Shaping a nanobody against a Pcc1-like subunit

An arginine on one of the target's helices stands out at this binding site, offering both a positive charge and a long side chain to pack against. The target is the Pcc1-like subunit of the KEOPS complex from Euryarchaeota. Every structure and outcome described here was computed, and none came from an experiment.

Target sequence: MIYGEFEIELGEHADIVYNSLLPELRNTPSQRSDISLALEGGTIKLKVEADDIVSLRAALNTWLRLVKIAYDMVVIK

Starting nanobody: QVQLVESGGGLVQVGGSLRLSCVVSGSVSSLGLIGWYRQAPGKRREMVADIDSDGDTDYAGSVKGRFTISRDNAKKTSYLQMNNVKPEDTGVYYCRLYSYGDYWGQGTQVTVSS

Folding the sequences together gives this model.
């Protein structure tokens, strides 16, 4: 098992972004990885536990893209 | 402080039924997504079922039609009804809560014997 952790500081937008991402935990396949999503203050914590580096990279790419999309939707309206 | 406690595990015969409970205690602003996971020896923890705040459910293919997840928000409790159990259902069952934090219970052992 290998692990990755990202902290994304979103300030006042963090709560809305976090709640926008929760449904994606069900809609995004995690066949060889596990996703942990949490909110502490204005910071989203994304943790990935994966079987190998390929699965880790795939999961991170997917989830960082989802974070960006959610953030852009909050900021742009 | 949030705590999850699973109960109801034990020994069950193949084809039998068992009901697991997960009680959430502590201060939570709202119950979010609740899931049940299981881990057999030497295997990765896998999702079994989850239920969102609207009551919408999802199941792993291996348990669909046999297991039913439910929640009682008033009691801060989730249930996993396990019917027609198989030897491959043996493992430690964990509940998981997303409520701004990511919380796990300590697990309850289910052993399916023939």
């Amino acid at each position: 098992m290998i692990y990755g952790e990202f902290e994304i500081e979103l300030g006042e937008h963090a709560d809305i972004v976090y709640n926008s991402l929760l449904p994606e935990l069900r809609n995004t396949p995690s066949q060889r990885s596990d996703i942990s999503l949490a909110l502490e203050g204005g910071t989203i914590k994304l943790k990935v536990e994966a079987d190998d580096i390929v699965s880790l990279r795939a999961a991170l790419n997917t989830w960082l893209r989802l974070v960006k999309i959610a953030y852009d939707m909050v900021v742009i309206k | 402080q949030v705590q999850l406690v699973e109960s109801g595990g034990g020994l069950v015969q193949v084809g039998g039924s068992l009901r697991l409970s997960c009680v959430v205690s502590g201060s939570v602003s709202s119950l979010g997504l609740i899931g049940w996971y299981r881990q057999a020896p030497g295997k990765r923890r896998e999702m079994v079922a989850d239920i969102d705040s609207d009551g919408d459910t999802d199941y792993a293919g291996s348990v669909k039609g046999r297991f039913t997840i439910s929640r009682d928000n008033a009691k801060k409790t989730s249930y996993l009804q396990m019917n027609n159990v198989k030897p491959e259902d043996t493992g430690v069952y964990y509940c998981r809560l997303y409520s701004y934090g990511d919380y796990w219970g300590q697990g309850t052992q289910v052993t399916v014997s023939s």

Numbering is sequential along each chain, with no antibody scheme applied. At the start, the binder's CDR1 and CDR2 loops gathered around that arginine, target R26. CDR3 lay across the helical face from target D15 to L25 and the strand from D34 to L39, while framework R44 paired with target D51. Each round mutated the reference, meaning the best design so far, and was compared with it.

Round 1. Introducing D56→W was predicted to leave binding about the same. In CDR2, the aspartate had made a salt bridge and a backbone hydrogen bond with target R26. Tryptophan kept only the hydrogen bond, which suggested that this charge was dispensable, perhaps because binder D50 and D52 also paired with the arginine. The starting design remained the reference.

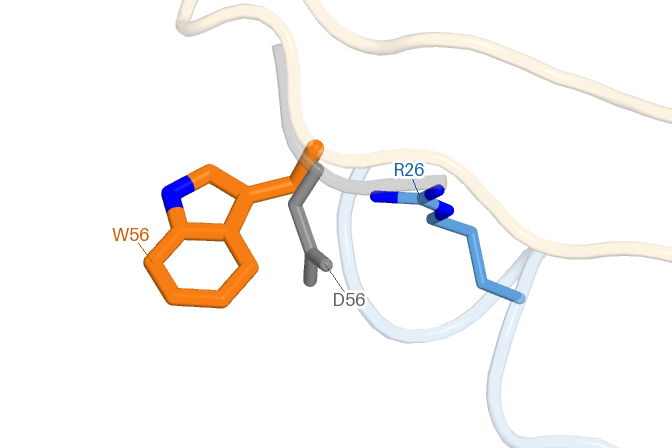
D56→W beside target R26, with the old side chain in gray, the new one in orange and target residues in blue, as in all the close-ups. Each close-up shows one of several predicted models, with close polar atoms joined by dashes; the text goes by what most predictions agree on, which may be fewer bonds.

Round 2. Carrying L33→F, the binder was expected to attach less firmly. This CDR1 leucine had packed against target R26, and phenylalanine reached target L22 and P23 as well. However, binder D52 stopped packing on R26, and binder Y100 lost its hydrogen bond to target N19. The larger ring may have gained its contacts by unsettling others, and it was dropped.

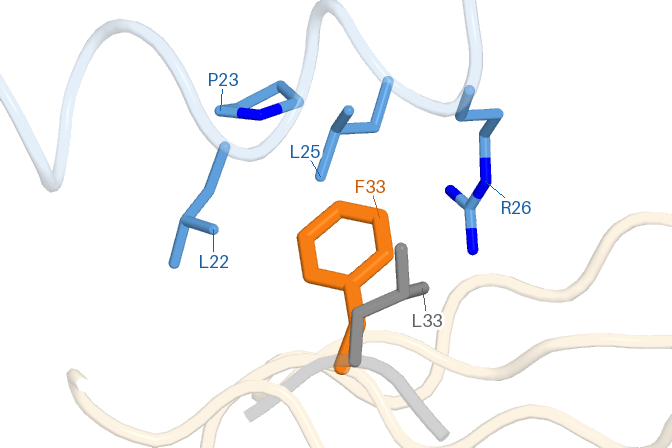
L33→F with target L22, P23, L25 and R26.

Round 3. The computed effect of D102→T on binding was negative. The CDR3 aspartate had hydrogen-bonded to S36 on the target's strand. Threonine can form hydrogen bonds too, but it is neutral and branches close to the backbone. No reliable bound structure emerged to show which difference mattered, so D102 stayed.

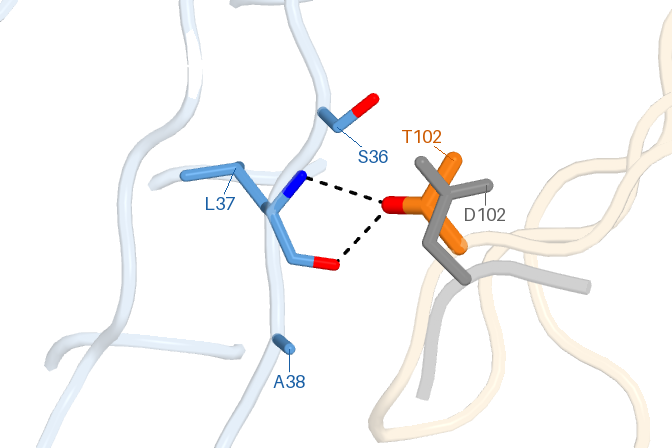
D102→T with target S36, L37 and A38.

Round 4. When the binder carried Y98→G and D102→S, its predicted affinity fell sharply. In CDR3, Y98 had rested on target L22 and L25 and hydrogen-bonded to the backbone of target I35, while D102 had engaged target S36. Glycine removes a side chain entirely and can loosen a loop, but the complex was too uncertain to apportion the loss. Neither mutation was kept.

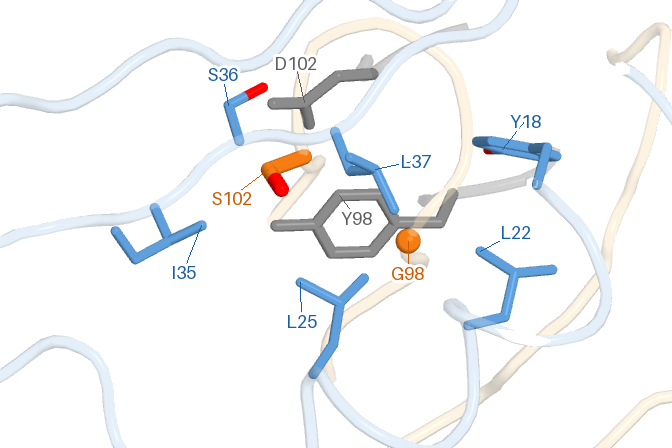
Y98→G and D102→S with target Y18, L22, L25, I35, S36 and L37.

Round 5. Modelled binding after S99→I was greatly reduced. This CDR3 serine had only grazed target Y18, and the variant could not be placed with confidence, so contacts did not explain the result. A bulky, branched residue between binder Y98 and Y100 might have distorted the loop. Serine was retained.

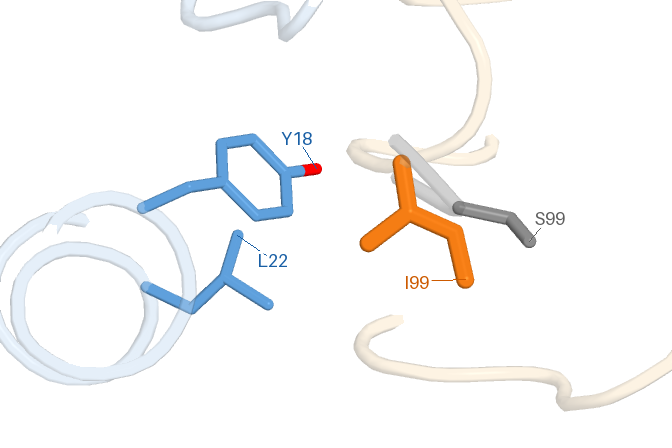
S99→I, laid onto the earlier design's pose, with target Y18 and L22.

Round 6. Affinity after D52→Y was predicted to be lower. The CDR2 aspartate had both packed against target R26 and formed a salt bridge with it. Tyrosine offered bulk without charge and yielded no dependable binding arrangement. Position 52 therefore seemed less forgiving than position 56, and it stayed acidic.

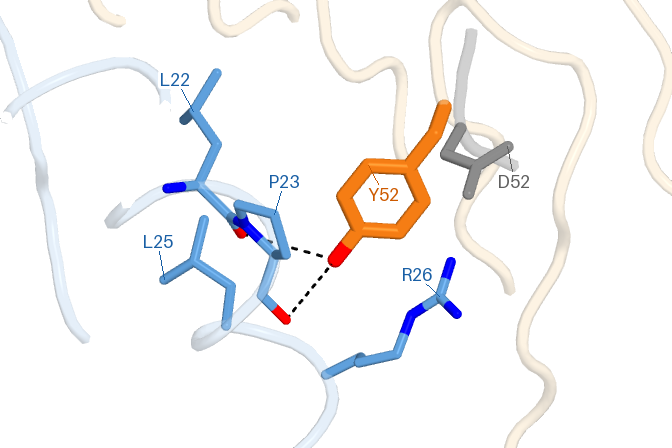
D52→Y with target L22, P23, L25 and R26.

Round 7. Introducing Y100→W lowered predicted binding steeply. This CDR3 tyrosine had packed against target D15, Y18 and L39 and hydrogen-bonded to D15 and N19, with further backbone hydrogen bonds involving Y18 and L39. It thus linked the helix to the strand. Tryptophan, wider and lacking the hydroxyl, may not have fitted there, though its placement was unresolved. It was discarded.

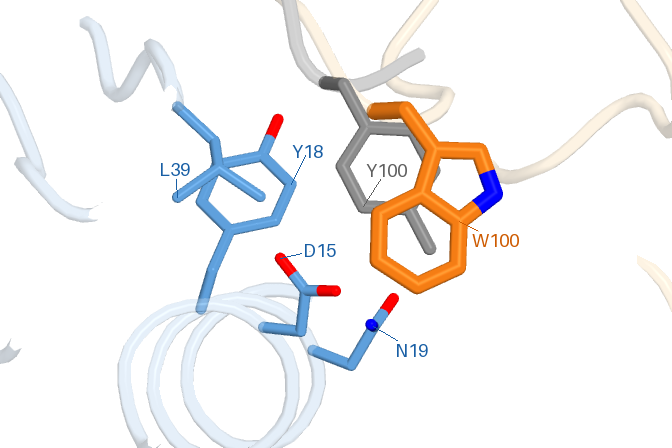
Y100→W with target D15, Y18, N19 and L39.

Round 8. Carrying Y100→L, the binder was expected to attach far less firmly. Leucine is hydrophobic, but it has neither a flat ring to lay against target Y18 and L39 nor a hydroxyl for D15 and N19. Again the complex was ill defined. Hydrophobicity alone appeared insufficient, and tyrosine stayed.

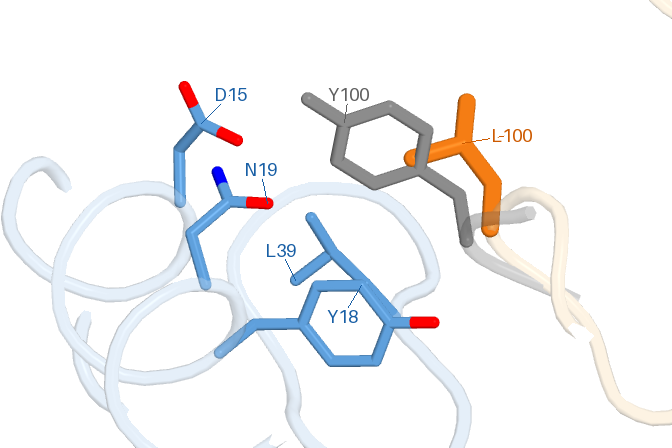
Y100→L with target D15, Y18, N19 and L39.

Round 9. The predicted effect of D102→N was strongly negative. Asparagine nearly matches aspartate in shape and could in principle still hydrogen-bond to target S36, yet no trustworthy complex resulted. Together with the threonine variant, this hinted that the negative charge itself mattered. The reference was unchanged.

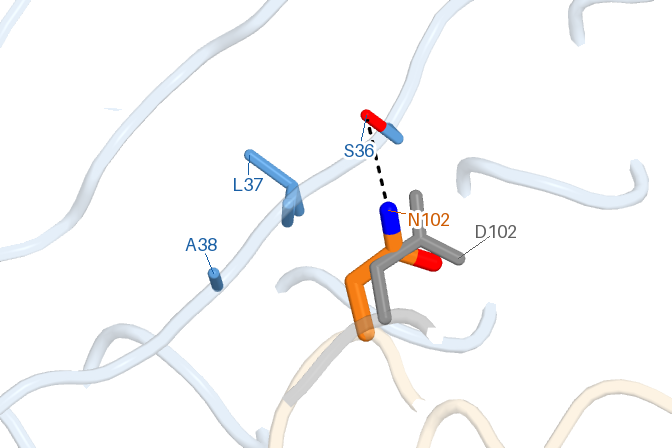
D102→N with target S36, L37 and A38.

Round 10. With R96→N and Y100→F in the binder, its computed affinity dropped a long way. R96, in CDR3, had formed a salt bridge with target D34 and a hydrogen bond to the backbone of target I35. Asparagine lacks that reach and charge, while phenylalanine lacks the hydroxyl that had served target D15 and N19. The variant's position on the target was uncertain, neither mutation could be singled out, and both were dropped.

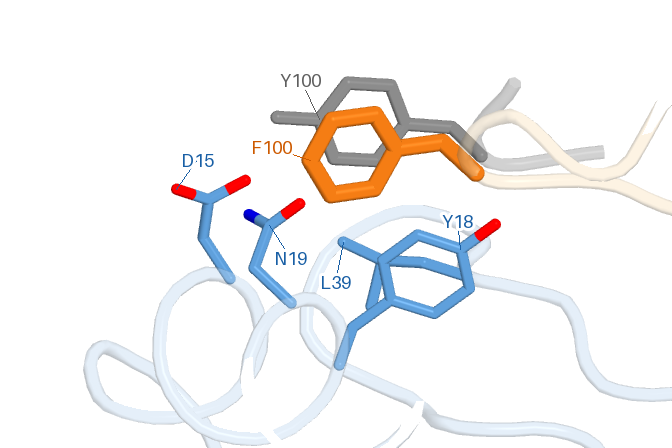
Y100→F, laid onto the earlier design's pose, with target D15, Y18, N19 and L39.

Round 11. Modelled binding after D56→N was essentially unchanged. Like tryptophan, asparagine gave up the salt bridge to target R26 and preserved the backbone hydrogen bond. Similar results from such different residues suggested that this side chain contributed little. The starting design was still the reference.

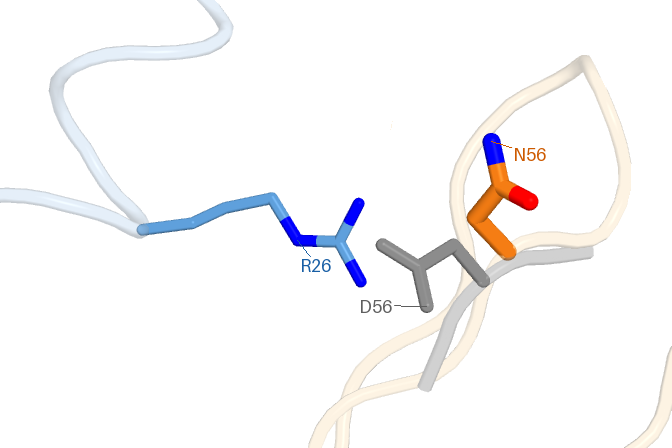
D56→N beside target R26.

Round 12. Affinity after G32→L and Y98→H was predicted to improve. In CDR1, glycine had made no lasting contact, whereas leucine packed against target L22. Histidine kept the tyrosine's packing on target L22 and L25 but lost its hydrogen bond to I35, and binder Y100 lost its hydrogen bond to target D15. Fuller coverage of the hydrophobic patch may have outweighed these losses, although the two mutations were not separated. This pair became part of the new reference.

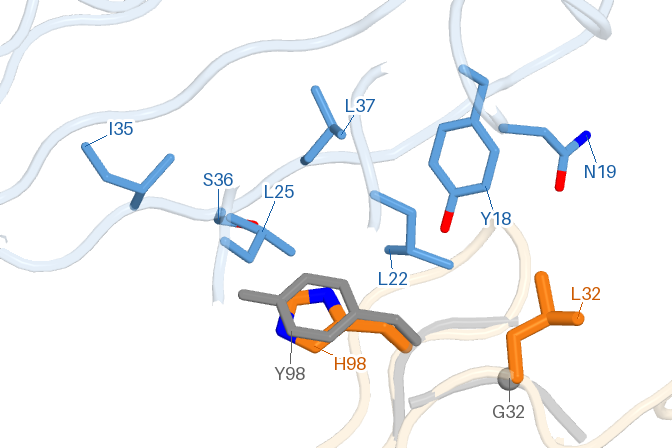
Y98→H and G32→L with target Y18, N19, L22, L25, I35, S36 and L37.

Round 13. Introducing D50→W and D56→E left predicted binding roughly intact. Both CDR2 salt bridges to target R26 disappeared: tryptophan still packed on the arginine, while glutamate hardly reached it. Binder D58 took up packing and a salt bridge with R26, and binder H98 gained contact with target L37. These gains may have offset the losses. The round 12 design remained the reference.

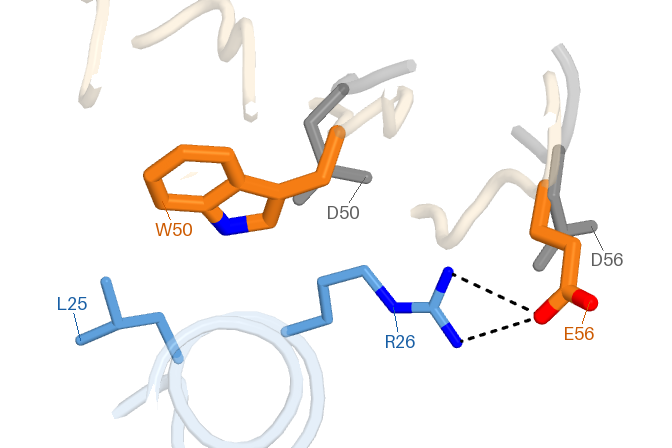
D50→W and D56→E with target L25 and R26.

Round 14. Carrying L33→Q, the binder was expected to hold on less firmly. In the reference, this leucine packed against target L25 and R26, but glutamine merely brushed those residues and L22. Binder D58 gained packing on R26, and binder Y100 regained its hydrogen bond to target D15, apparently without compensating. Given the phenylalanine result, position 33 seemed to suit a medium-sized hydrophobic residue, and leucine stayed.

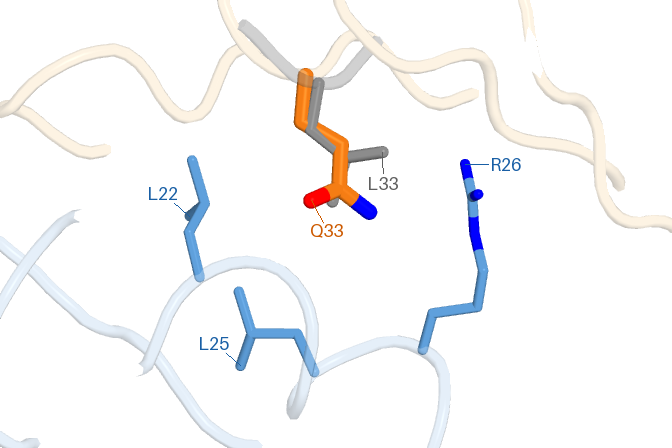
L33→Q with target L22, L25 and R26.

Round 15. The computed effect of L32→G and D102→S was a large loss of binding. Returning to glycine removed the packing on target L22, and binder D52 no longer packed on target R26. Serine kept the hydrogen bond to target S36 and also packed against it, while binder R44 and R96 gained hydrogen bonds to the backbone of target Q31 and to S36, respectively. The lost packing, the lost charge or both could have been responsible. Neither mutation was carried forward.

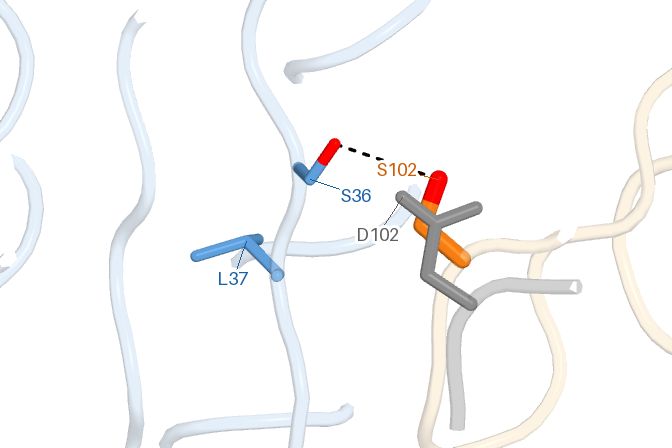
D102→S with target S36 and L37.

Round 16. When the binder carried L33→R and Y100→W, its predicted affinity fell heavily. Arginine put a positive charge where leucine had packed against target L25 and the positively charged R26. Tryptophan, already costly alone in round 7, replaced the ring lying on target Y18 and L39. With no convincing complex, any added harm from arginine remained a guess. The pair was discarded.

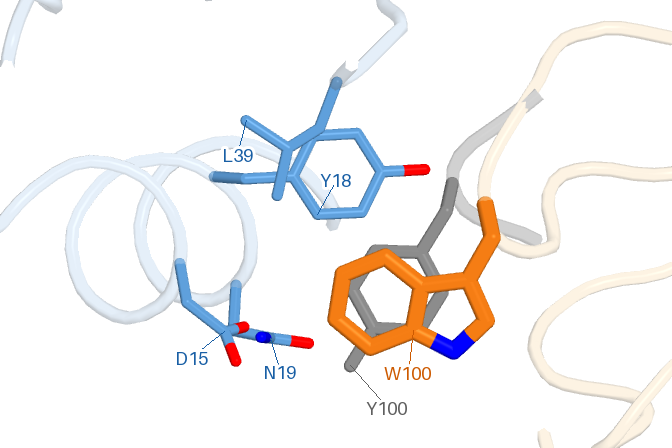
Y100→W, laid onto the earlier design's pose, with target D15, Y18, N19 and L39.

Round 17. Modelled binding after Y100→F was reduced. Phenylalanine preserved the packing and backbone hydrogen bonds with target Y18 and L39, but lost the hydrogen bond to target N19. Binder R44 gained one to the backbone of target Q31. Since the mutation removed only a hydroxyl, that group appeared to be useful, while the milder loss than with leucine or tryptophan suggested that ring shape counted too. Tyrosine was retained.

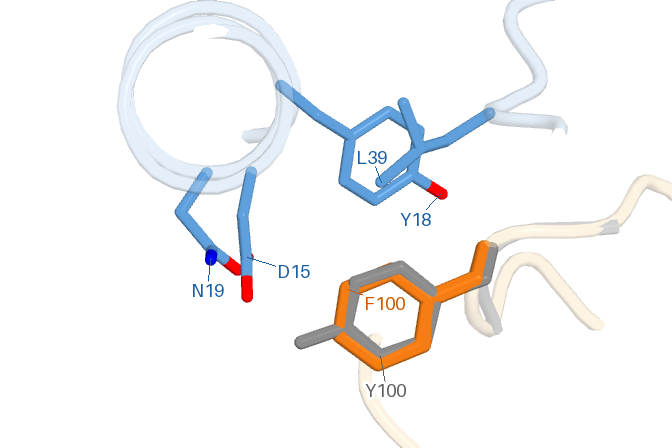
Y100→F with target D15, Y18, N19 and L39.

Round 18. Affinity after D56→E and Y100→F was predicted to decline. Glutamate kept the backbone hydrogen bond with target R26 but not the salt bridge, and phenylalanine again lacked the bond to target N19. Binder R44 picked up contacts with target Q31 and R32. The resemblance to round 17 pointed to the missing hydroxyl as the likely cause, and the reference stood.

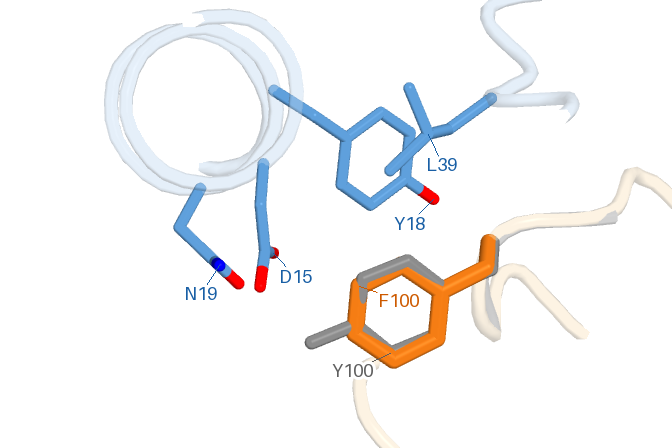
Y100→F with target D15, Y18, N19 and L39.

Round 19. Introducing D50→L raised predicted binding. Leucine gave up this CDR2 position's salt bridge but still packed against target R26. Binder D58 gained packing and a salt bridge with the arginine, while binder D56 lost its backbone hydrogen bond to it. Leucine may have suited the arginine's hydrocarbon stem while neighbouring aspartates satisfied its charge. Tryptophan here, alongside D56→E, had brought a similar shift without a gain, so size may also have mattered. The mutation was kept.

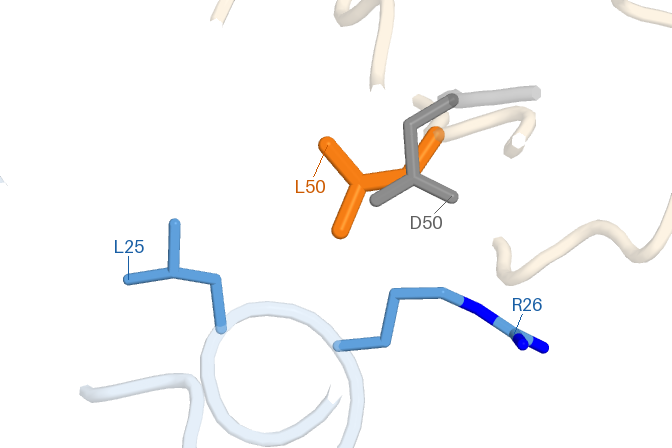
D50→L with target L25 and R26.

The round 19 design was the best overall. It carried G32→L, D50→L and Y98→H, had a confidently modelled interface, and was predicted to bind far better than the starting nanobody.

Final sequence: QVQLVESGGGLVQVGGSLRLSCVVSGSVSSLLLIGWYRQAPGKRREMVALIDSDGDTDYAGSVKGRFTISRDNAKKTSYLQMNNVKPEDTGVYYCRLHSYGDYWGQGTQVTVSS

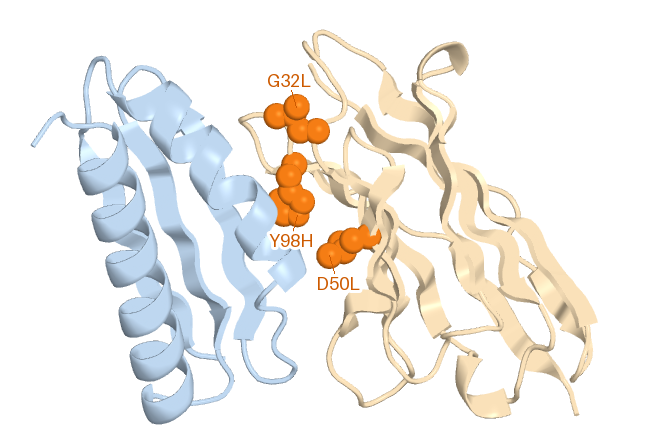
The whole final complex, with the target in pale blue, the binder in pale orange and the side chains that differ from the start as orange spheres.

For this target, the predictions favored a mixture of hydrophobic and acidic partners around R26: binder leucines at 33 and 50, with aspartates at 52 and 58. Position 56 tolerated very different side chains. Over target L22 and L25, the preferred combination was leucine at binder position 32 and histidine at 98.

In CDR3, the predictions favored tyrosine at 100, with its ring against target Y18 and L39 and its hydroxyl available to N19. They also favored serine at 99 and aspartate at 102, facing target S36. Binder R96 and R44 maintained salt bridges to target D34 and D51, though neither was tested alone. The changes to avoid, by these predictions, were a larger or polar residue at 33, tyrosine at 52, branched bulk at 99, any of the tested replacements for Y100, and loss of the acid at 102.